Side-chain replacements in a nanobody against a RelE/StbE family toxin

Target, a RelE/StbE family addiction module toxin: MRFKVRINPVAIADMQEIKAYITEDNPEAAEKMGTAIYSKIEKLADFPEMGVSLGAKINIKTDYHFLVCGVYLIFYKIEGEFVSVYRILNGVRDYLSILFSDELSKDLKSNYLQPSQMWRLSRSPGMSAEPMAERSPAT

Starting nanobody (VHH): QVQLQESGGGLVQAGGSLRLSCKASGIILSLADVTWYRQAPGKERELVALILDSGSTGTVDSVKGRFTISRDNVQNTVYLEMNNLKPEDTAVYYCNAFLLDTSADYWGQGTQVTVSS

The two are predicted to dock like this:
Amino acid sequence: MRFKVRINPVAIADMQEIKAYITEDNPEAAEKMGTAIYSKIEKLADFPEMGVSLGAKINIKTDYHFLVCGVYLIFYKIEGEFVSVYRILNGVRDYLSILFSDELSKDLKSNYLQPSQMWRLSRSPGMSAEPMAERSPAT
Amino acid sequence: QVQLQESGGGLVQAGGSLRLSCKASGIILSLADVTWYRQAPGKERELVALILDSGSTGTVDSVKGRFTISRDNVQNTVYLEMNNLKPEDTAVYYCNAFLLDTSADYWGQGTQVTVSS
Repeated sequence: MRFKVRINPVAIADMQEIKAYITEDNPEAAEKMGTAIYSKIEKLADFPEMGVSLGAKINIKTDYHFLVCGVYLIFYKIEGEFVSVYRILNGVRDYLSILFSDELSKDLKSNYLQPSQMWRLSRSPGMSAEPMAERSPAT
Repeated sequence: QVQLQESGGGLVQAGGSLRLSCKASGIILSLADVTWYRQAPGKERELVALILDSGSTGTVDSVKGRFTISRDNVQNTVYLEMNNLKPEDTAVYYCNAFLLDTSADYWGQGTQVTVSS
């Protein structure tokens, strides 16, 4: 059975933040990381259970799974016929505090995006922004 | 120079077993996502199994419980253990390695698996 992958806008914001961070030093590396993250997310349609079960790993009751992409962890859940991506976080962060916070539960959106929309949003703004601020500071 | 070499294919009777190997040179497979695909005559290439650089694995429903993907980091080789083979598994099997740091795909030449009834 092939699952329907959907992306919470919170995870879109995570991807944009990651891309902006990497772009400061190496725009080409930011593109490659974005491509790599997208590639792993797309595999979830065919292999939804391939990620590490967070509950099994830390011996707590949770439905989170994650994939590893470089230093980043892609957190998702299997929800009926959907695979829902919730966060993309650097693995050195206190991601347990983030994932189980009341703040996250309030920030999650009900209007999911498809992987193709995530790809366009994560690539386009950083790549097309160069001519935006051509104005002098006195304007 | 990057090369992937599949081996271990052949002719086997239904119910039999084969182990395919994908040996790499020029890259380290523990740093790649490695996928087995297969293509039967007149059909599109389809996914079979995947092992991520992290060691996480997946198999498609049609082969779940019969096929196991694994990696030997010392031999720089990914395996596909195929048990209880069926005539429907007859295909050319390809390995693909996707390297995160270069965003490059590499393909092997394929190995033929033929399952007779």

The site combined a helical stretch of the target, bearing K40 and K43, with a hydrophobic patch formed by loop residues F47 and M50 and the nearby strand residues L67 and V68. In the starting complex, binder D33 (CDR1) and D53 (CDR2) formed salt bridges with target K40, while binder L47, L50, L52 and V60 lay over target F47 and M50. Both chains are numbered sequentially, without an antibody numbering scheme. All structures and outcomes here were computed, and none was measured experimentally.

The first variant changed D to N at position 53 and L to F at position 100. Binder D53 had paired with target K40, and L100, in CDR3, had rested against target A36 and K40. It ranked far worse than the starting design. No reliable complex was predicted. A lost charge or a bulkier ring could each have been responsible.

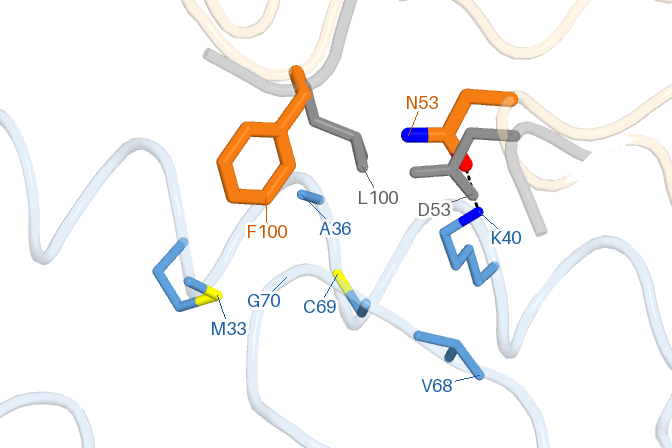
D to N at 53 and L to F at 100, with old side chains gray, new ones orange, and target residues, including A36, K40 and V68, blue. Here and below, any dashes link polar atoms that lie close in one sampled model; the text goes by what most predictions agree on, which may be fewer bonds.

Again from the starting design, L became A at position 99, a CDR3 residue with no steady target contact. This variant ranked better and became the best design so far. A99 made no steady contact either, and binder S54 loosened against target V68, so the contacts did not explain the gain.

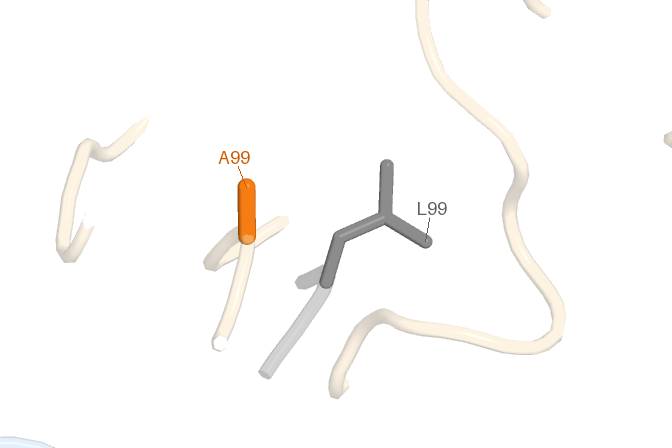
L to A at 99, with no target residue near enough to draw.

With A99 in place, D was changed to W at position 53, where the aspartate had bridged to target K40. The replacement was predicted to impair binding severely. The nanobody could not be placed with confidence, perhaps because a large neutral ring cannot supply the charge that pairs with lysine.

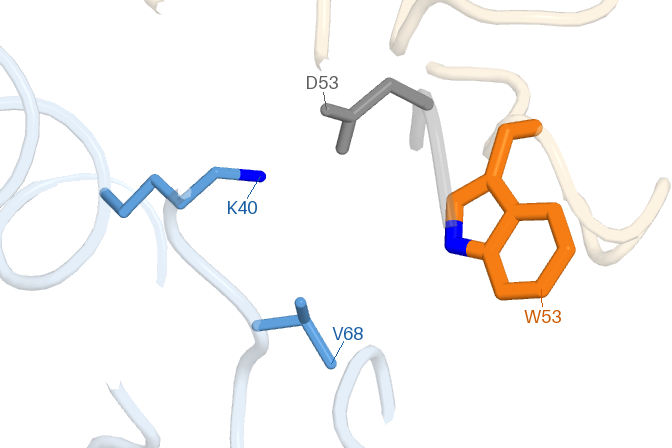
D to W at 53, beside target K40 and V68.

Two CDR3 replacements followed, L to Q at position 100 and S to Y at position 103. The leucine had leaned on target K40 and the serine on target T35. The variant scored below the best design so far. The binder shifted, with Q100 only grazing target K40 and V68 to G70, and Y103 lying against target K32 and M33. Binder T35 gained a hydrogen bond to target K43, but the D53 salt bridge was lost, as was the packing of binder L47 and F98 against target D46 and S39, respectively. These losses probably outweighed the new contacts.

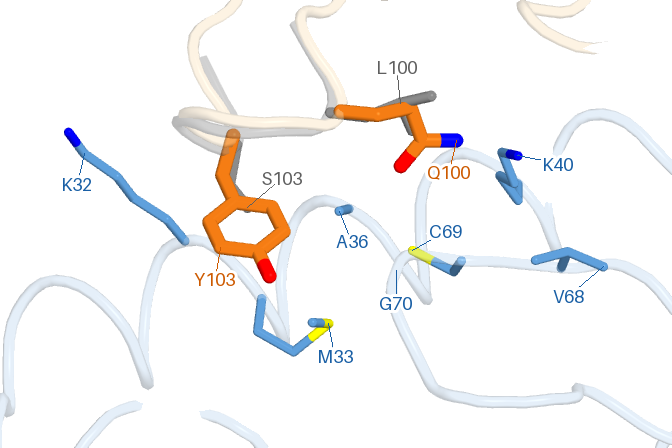
L to Q at 100 and S to Y at 103 near target K32, M33 and K40, with the old binder laid onto the new pose.

In CDR2, L became I at position 52 and G became N at position 58. The leucine had contacted target M50, and the glycine had lightly brushed target F47 and M50. Predicted binding was much weaker, and no dependable pose emerged. Isoleucine's branch near the backbone may have fitted poorly, or a polar amide may have been unsuited to the hydrophobic patch.

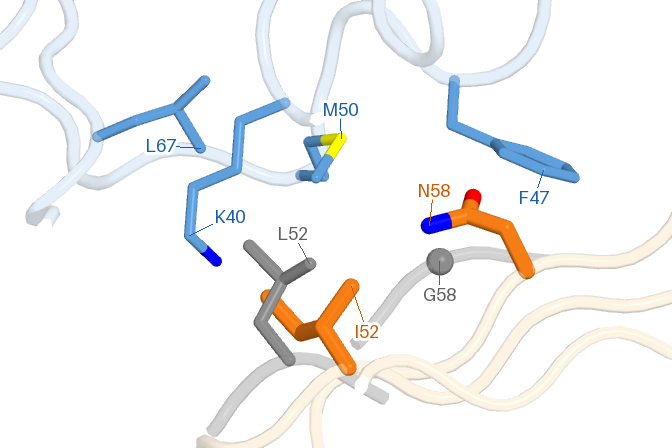
L to I at 52 and G to N at 58, with target K40, F47, M50 and L67.

Another variant combined G to V at position 58 with T to I at position 59. Both old residues had skimmed target F47, and the glycine also M50. It ranked far worse, with its placement uncertain. Added hydrophobicity was evidently not enough here, and valine may have needed more room than glycine had left.

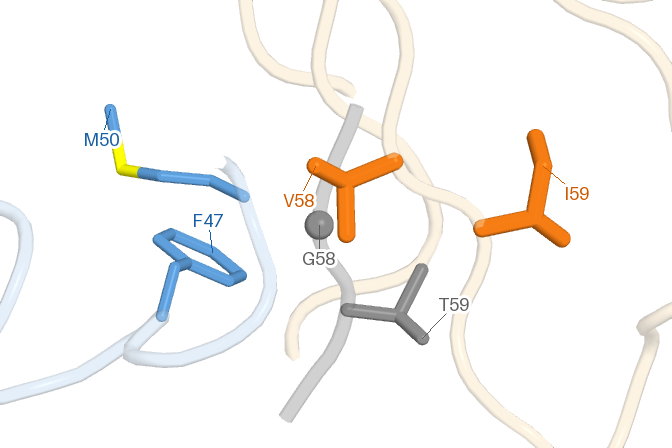
G to V at 58 and T to I at 59, next to target F47 and M50.

Next came D to E at position 33 and T to S at position 57. The aspartate had formed a salt bridge with target K40, while the threonine had only just reached target M50. The pair scored far below the best design so far and gave no trustworthy complex. Glutamate keeps the charge but is longer, which suggested that reach matters at 33, although the serine could have contributed.

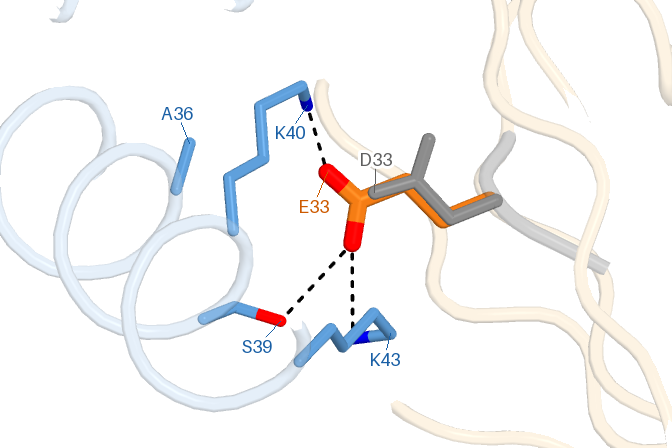
D to E at 33, among target A36, S39, K40 and K43.

L to Y at position 52 was paired with S to N at position 103, replacing residues that had sat against target M50 and T35, respectively. The variant was predicted to bind worse. Y52 nevertheless hydrogen-bonded to the backbone of target K40 and contacted K40, K43, M50 and L67. N103 stayed against target T35, and binder S56 gained packing with target M50. The richer contacts did not account for the decline.

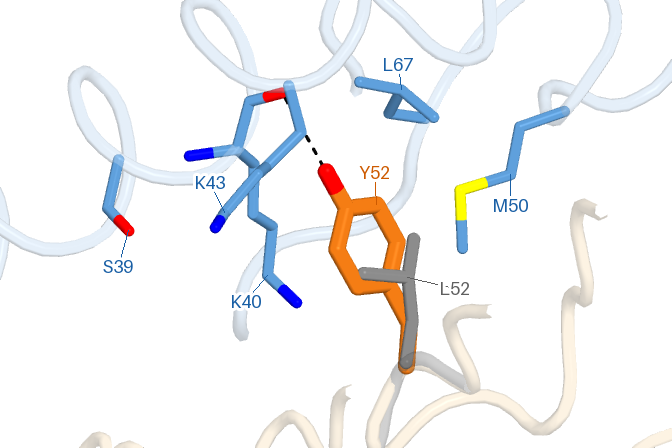
L to Y at 52, with target K40, K43, M50 and L67.

The following variant carried L to K at position 50 and G to S at position 58. The leucine had nestled among target K43, F47 and M50, with the glycine at the edge of the latter two. It ranked far worse, and the prediction settled on no clear pose. A likely cause was the positive charge brought onto a hydrophobic patch beside a target lysine, though the serine's effect was not separated.

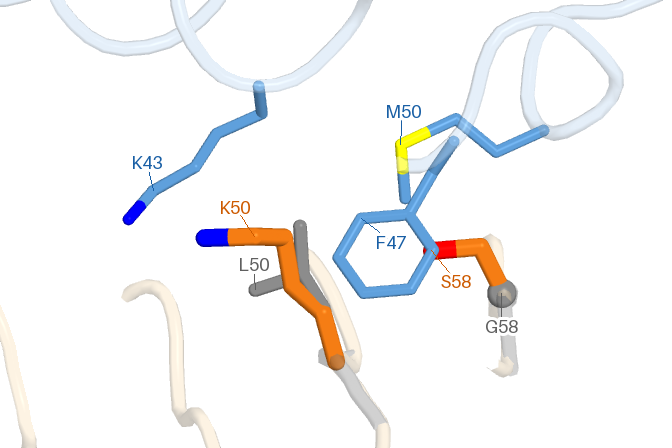
L to K at 50 and G to S at 58 near target K43, F47 and M50, with the variant laid onto the earlier design's pose.

D to N at position 53 was then combined with T to Y at position 59. The aspartate had paired with target K40, and the threonine had made glancing contact with target F47. Together they were predicted to impair binding greatly, leaving no reliable complex. The asparagine, shared with the first variant, pointed to loss of charge as a common cause.

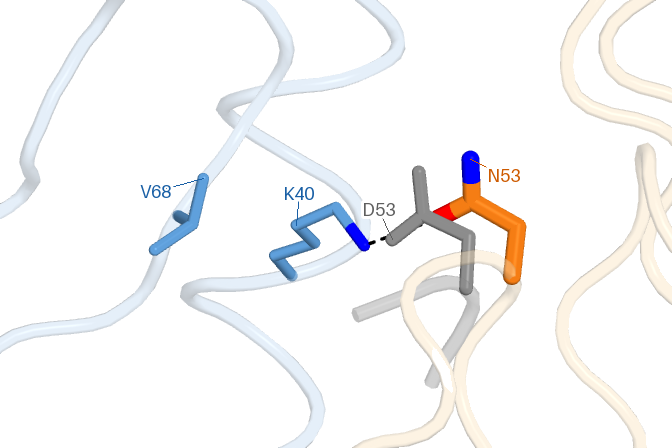
D to N at 53, beside target K40 and V68.

S became T at position 54, and G became A at position 58. The serine had only grazed target V68, as the glycine had target F47 and M50. This variant was predicted to bind more tightly and became the best design so far. T54 now packed against target V68 and A58 against F47 and M50, while binder D33 added packing to its salt bridge with target K40. Each replacement added a methyl group that may have filled a small hydrophobic gap, but neither was tested alone.

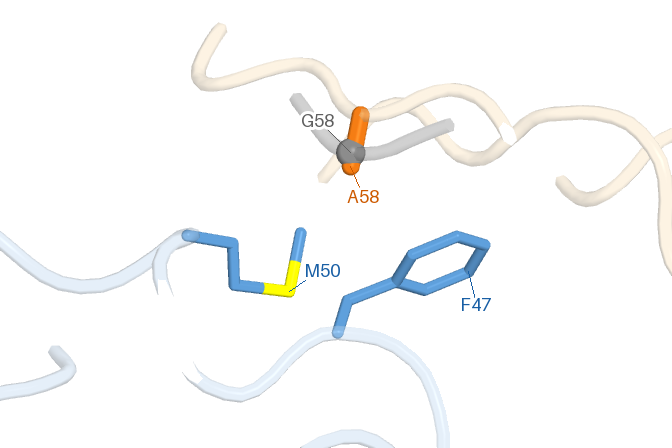
G to A at 58, next to target F47 and M50.

On that background, D was changed to Q at position 33, where the aspartate had both lain against target K40 and paired with its charge. The variant scored far below its parent and could not be positioned confidently. This single replacement implicated position 33 directly. Taken with the glutamate variant, it suggested a need for a side chain both short and acidic.

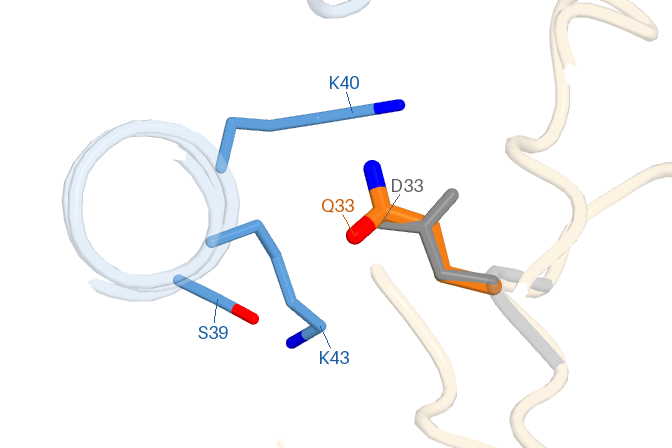
D to Q at 33 near target S39, K40 and K43, with the variant laid onto the earlier design's pose.

Another single replacement, D to S at position 53, altered the other salt-bridge partner of target K40. It was predicted to bind far more weakly, again without a dependable pose. Since small serine fared as badly as bulky tryptophan, the missing negative charge was a likelier explanation than size.

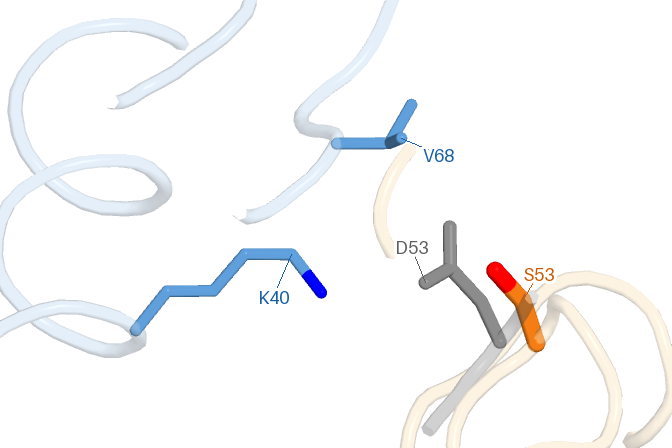
D to S at 53, with target K40 and V68.

S to N at position 56 came with S to A at position 103. By this stage S56 only brushed target M50, whereas S103 contacted target K32 and T35 and hydrogen-bonded to the K32 backbone. The variant ranked better, and both replacements were carried forward. N56 formed a hydrogen bond to the backbone of target M50, as S56 had in the starting design. A103 kept the packing but gave up the hydrogen bond. The longer amide at 56 may have reached the backbone more readily, although either change could have produced the gain.

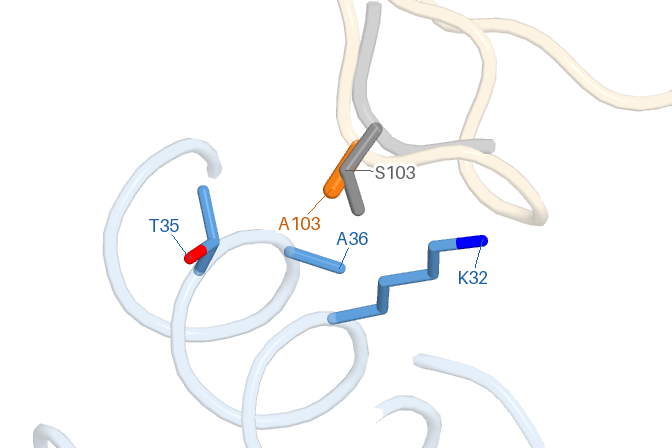
S to A at 103, beside target K32, T35 and A36.

The next variant changed D to L at position 33 and L to F at position 50. The aspartate had bridged to target K40, and the leucine had contacted target K43, F47 and M50. It ranked far worse than the best design so far, with no credible placement. Losing the acid was probably sufficient, so little could be concluded about phenylalanine at 50.

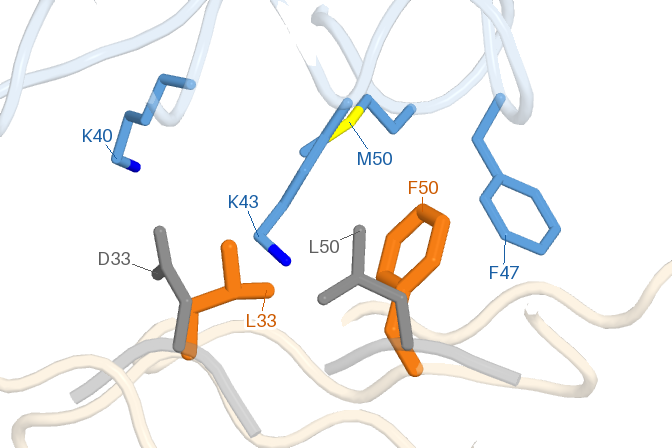
D to L at 33 and L to F at 50, with target K40, K43, F47 and M50.

L to K at position 50 was combined with D to L at position 53. The old leucine had rested on target K43, F47 and M50, and the aspartate had paired with target K40. Predicted binding was far worse and the pose unresolved. Both changes made the binder more positive opposite target lysines, which was probably unfavorable.

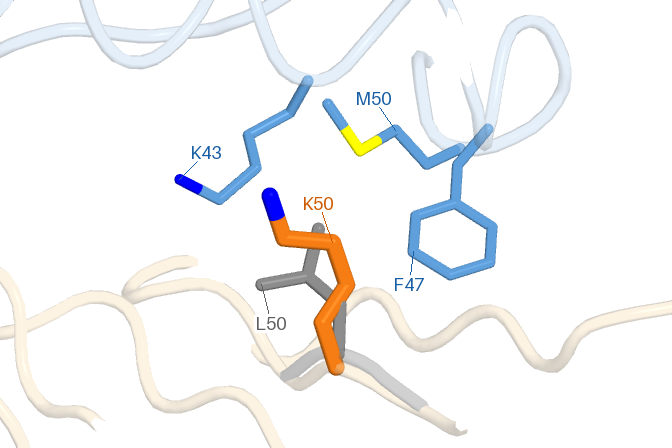
L to K at 50 near target K43, F47 and M50, with the variant laid onto the earlier design's pose.

L became M at position 52, and N became Y at position 56. Both old residues had engaged target M50, the leucine by packing and the asparagine through a hydrogen bond to its backbone. The variant scored far below the best design so far. In a shifted pose, M52 contacted target K40 and M50, and Y56 lay against target E49 and M50 without the hydrogen bond. Binder L50 lost its packing with target M50, as did T54 with target V68. The bulky tyrosine may have pushed CDR2 out of its close fit.

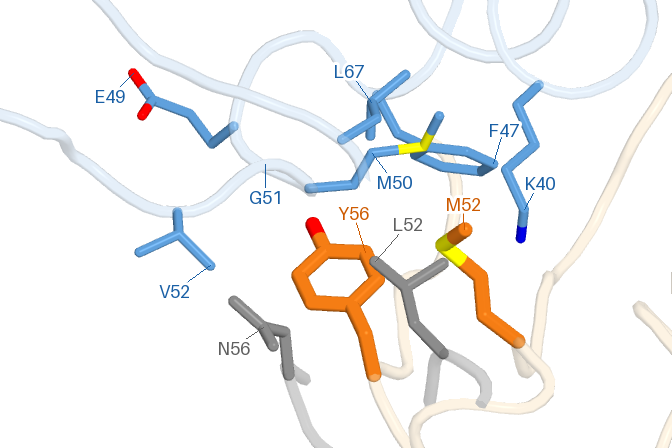
L to M at 52 and N to Y at 56, with target residues including K40, E49 and M50.

A to G at position 58 was paired with T to F at position 59. The alanine had packed against target F47, which the threonine only skimmed. The variant was predicted to bind better, and both replacements were kept. G58 and F59 each made only marginal contact with target F47, so the contacts offered no explanation. The return to glycine did show that alanine was dispensable in this setting.

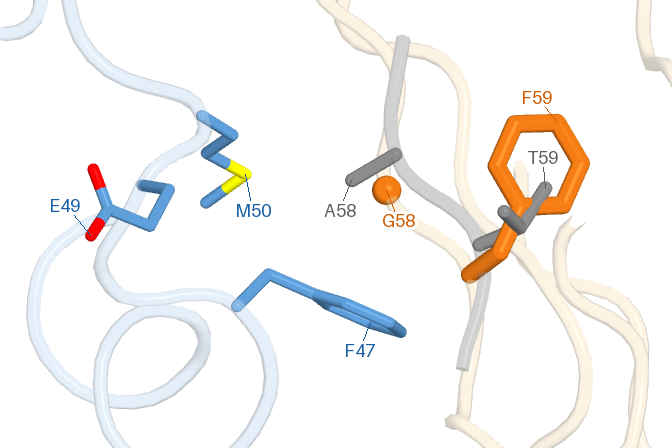
A to G at 58 and T to F at 59, near target F47, E49 and M50.

That variant was the best overall. It ranked far better than the start and had a confidently predicted interface. It retained S to T at 54, S to N at 56, T to F at 59, L to A at 99 and S to A at 103.

Final nanobody: QVQLQESGGGLVQAGGSLRLSCKASGIILSLADVTWYRQAPGKERELVALILDTGNTGFVDSVKGRFTISRDNVQNTVYLEMNNLKPEDTAVYYCNAFALDTAADYWGQGTQVTVSS

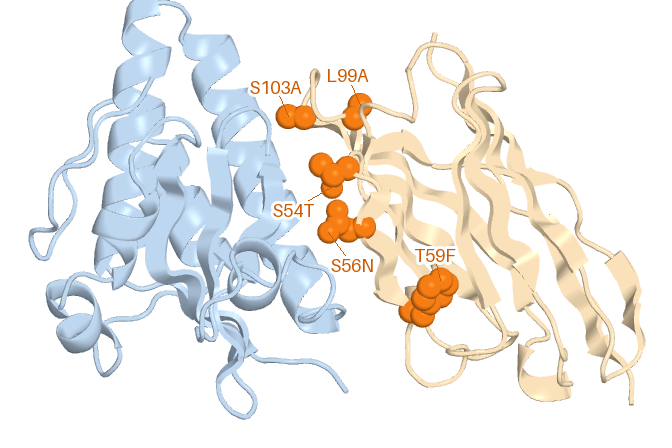
The whole final complex, with the target pale blue, the binder pale orange and side chains that differ from the start as orange spheres.

Against this target, the predictions favored aspartates at binder positions 33 and 53, both paired with target K40. Every variant that altered either ranked far worse. They also favored aliphatic side chains over the hydrophobic patch, with binder L50 on target K43, F47 and M50, L52 on target M50, and framework L47 and V60, which were never varied, on target F47. Around this core, the best design had compact side chains, with T54 against target V68, N56 hydrogen-bonded to the target M50 backbone, and A103 against target K32 and T35. Binder F98 and L100 gave hydrophobic cover to the target helix from T35 to K40. A99 was favored without any steady contact, and F59 only in combination with G58.

The predictions argued against removing or lengthening the acid at 33 and against removing the acid at 53. Less certainly, because the changes came in pairs, they disfavored lysine at 50, substitutes for leucine at 52 or 100, residues larger than alanine at 58, and tyrosine at 56 or 103. Larger side chains sometimes added contacts while the design ranked worse, so the favored approach was to preserve the salt bridges and leucine packing and adjust the residues around them.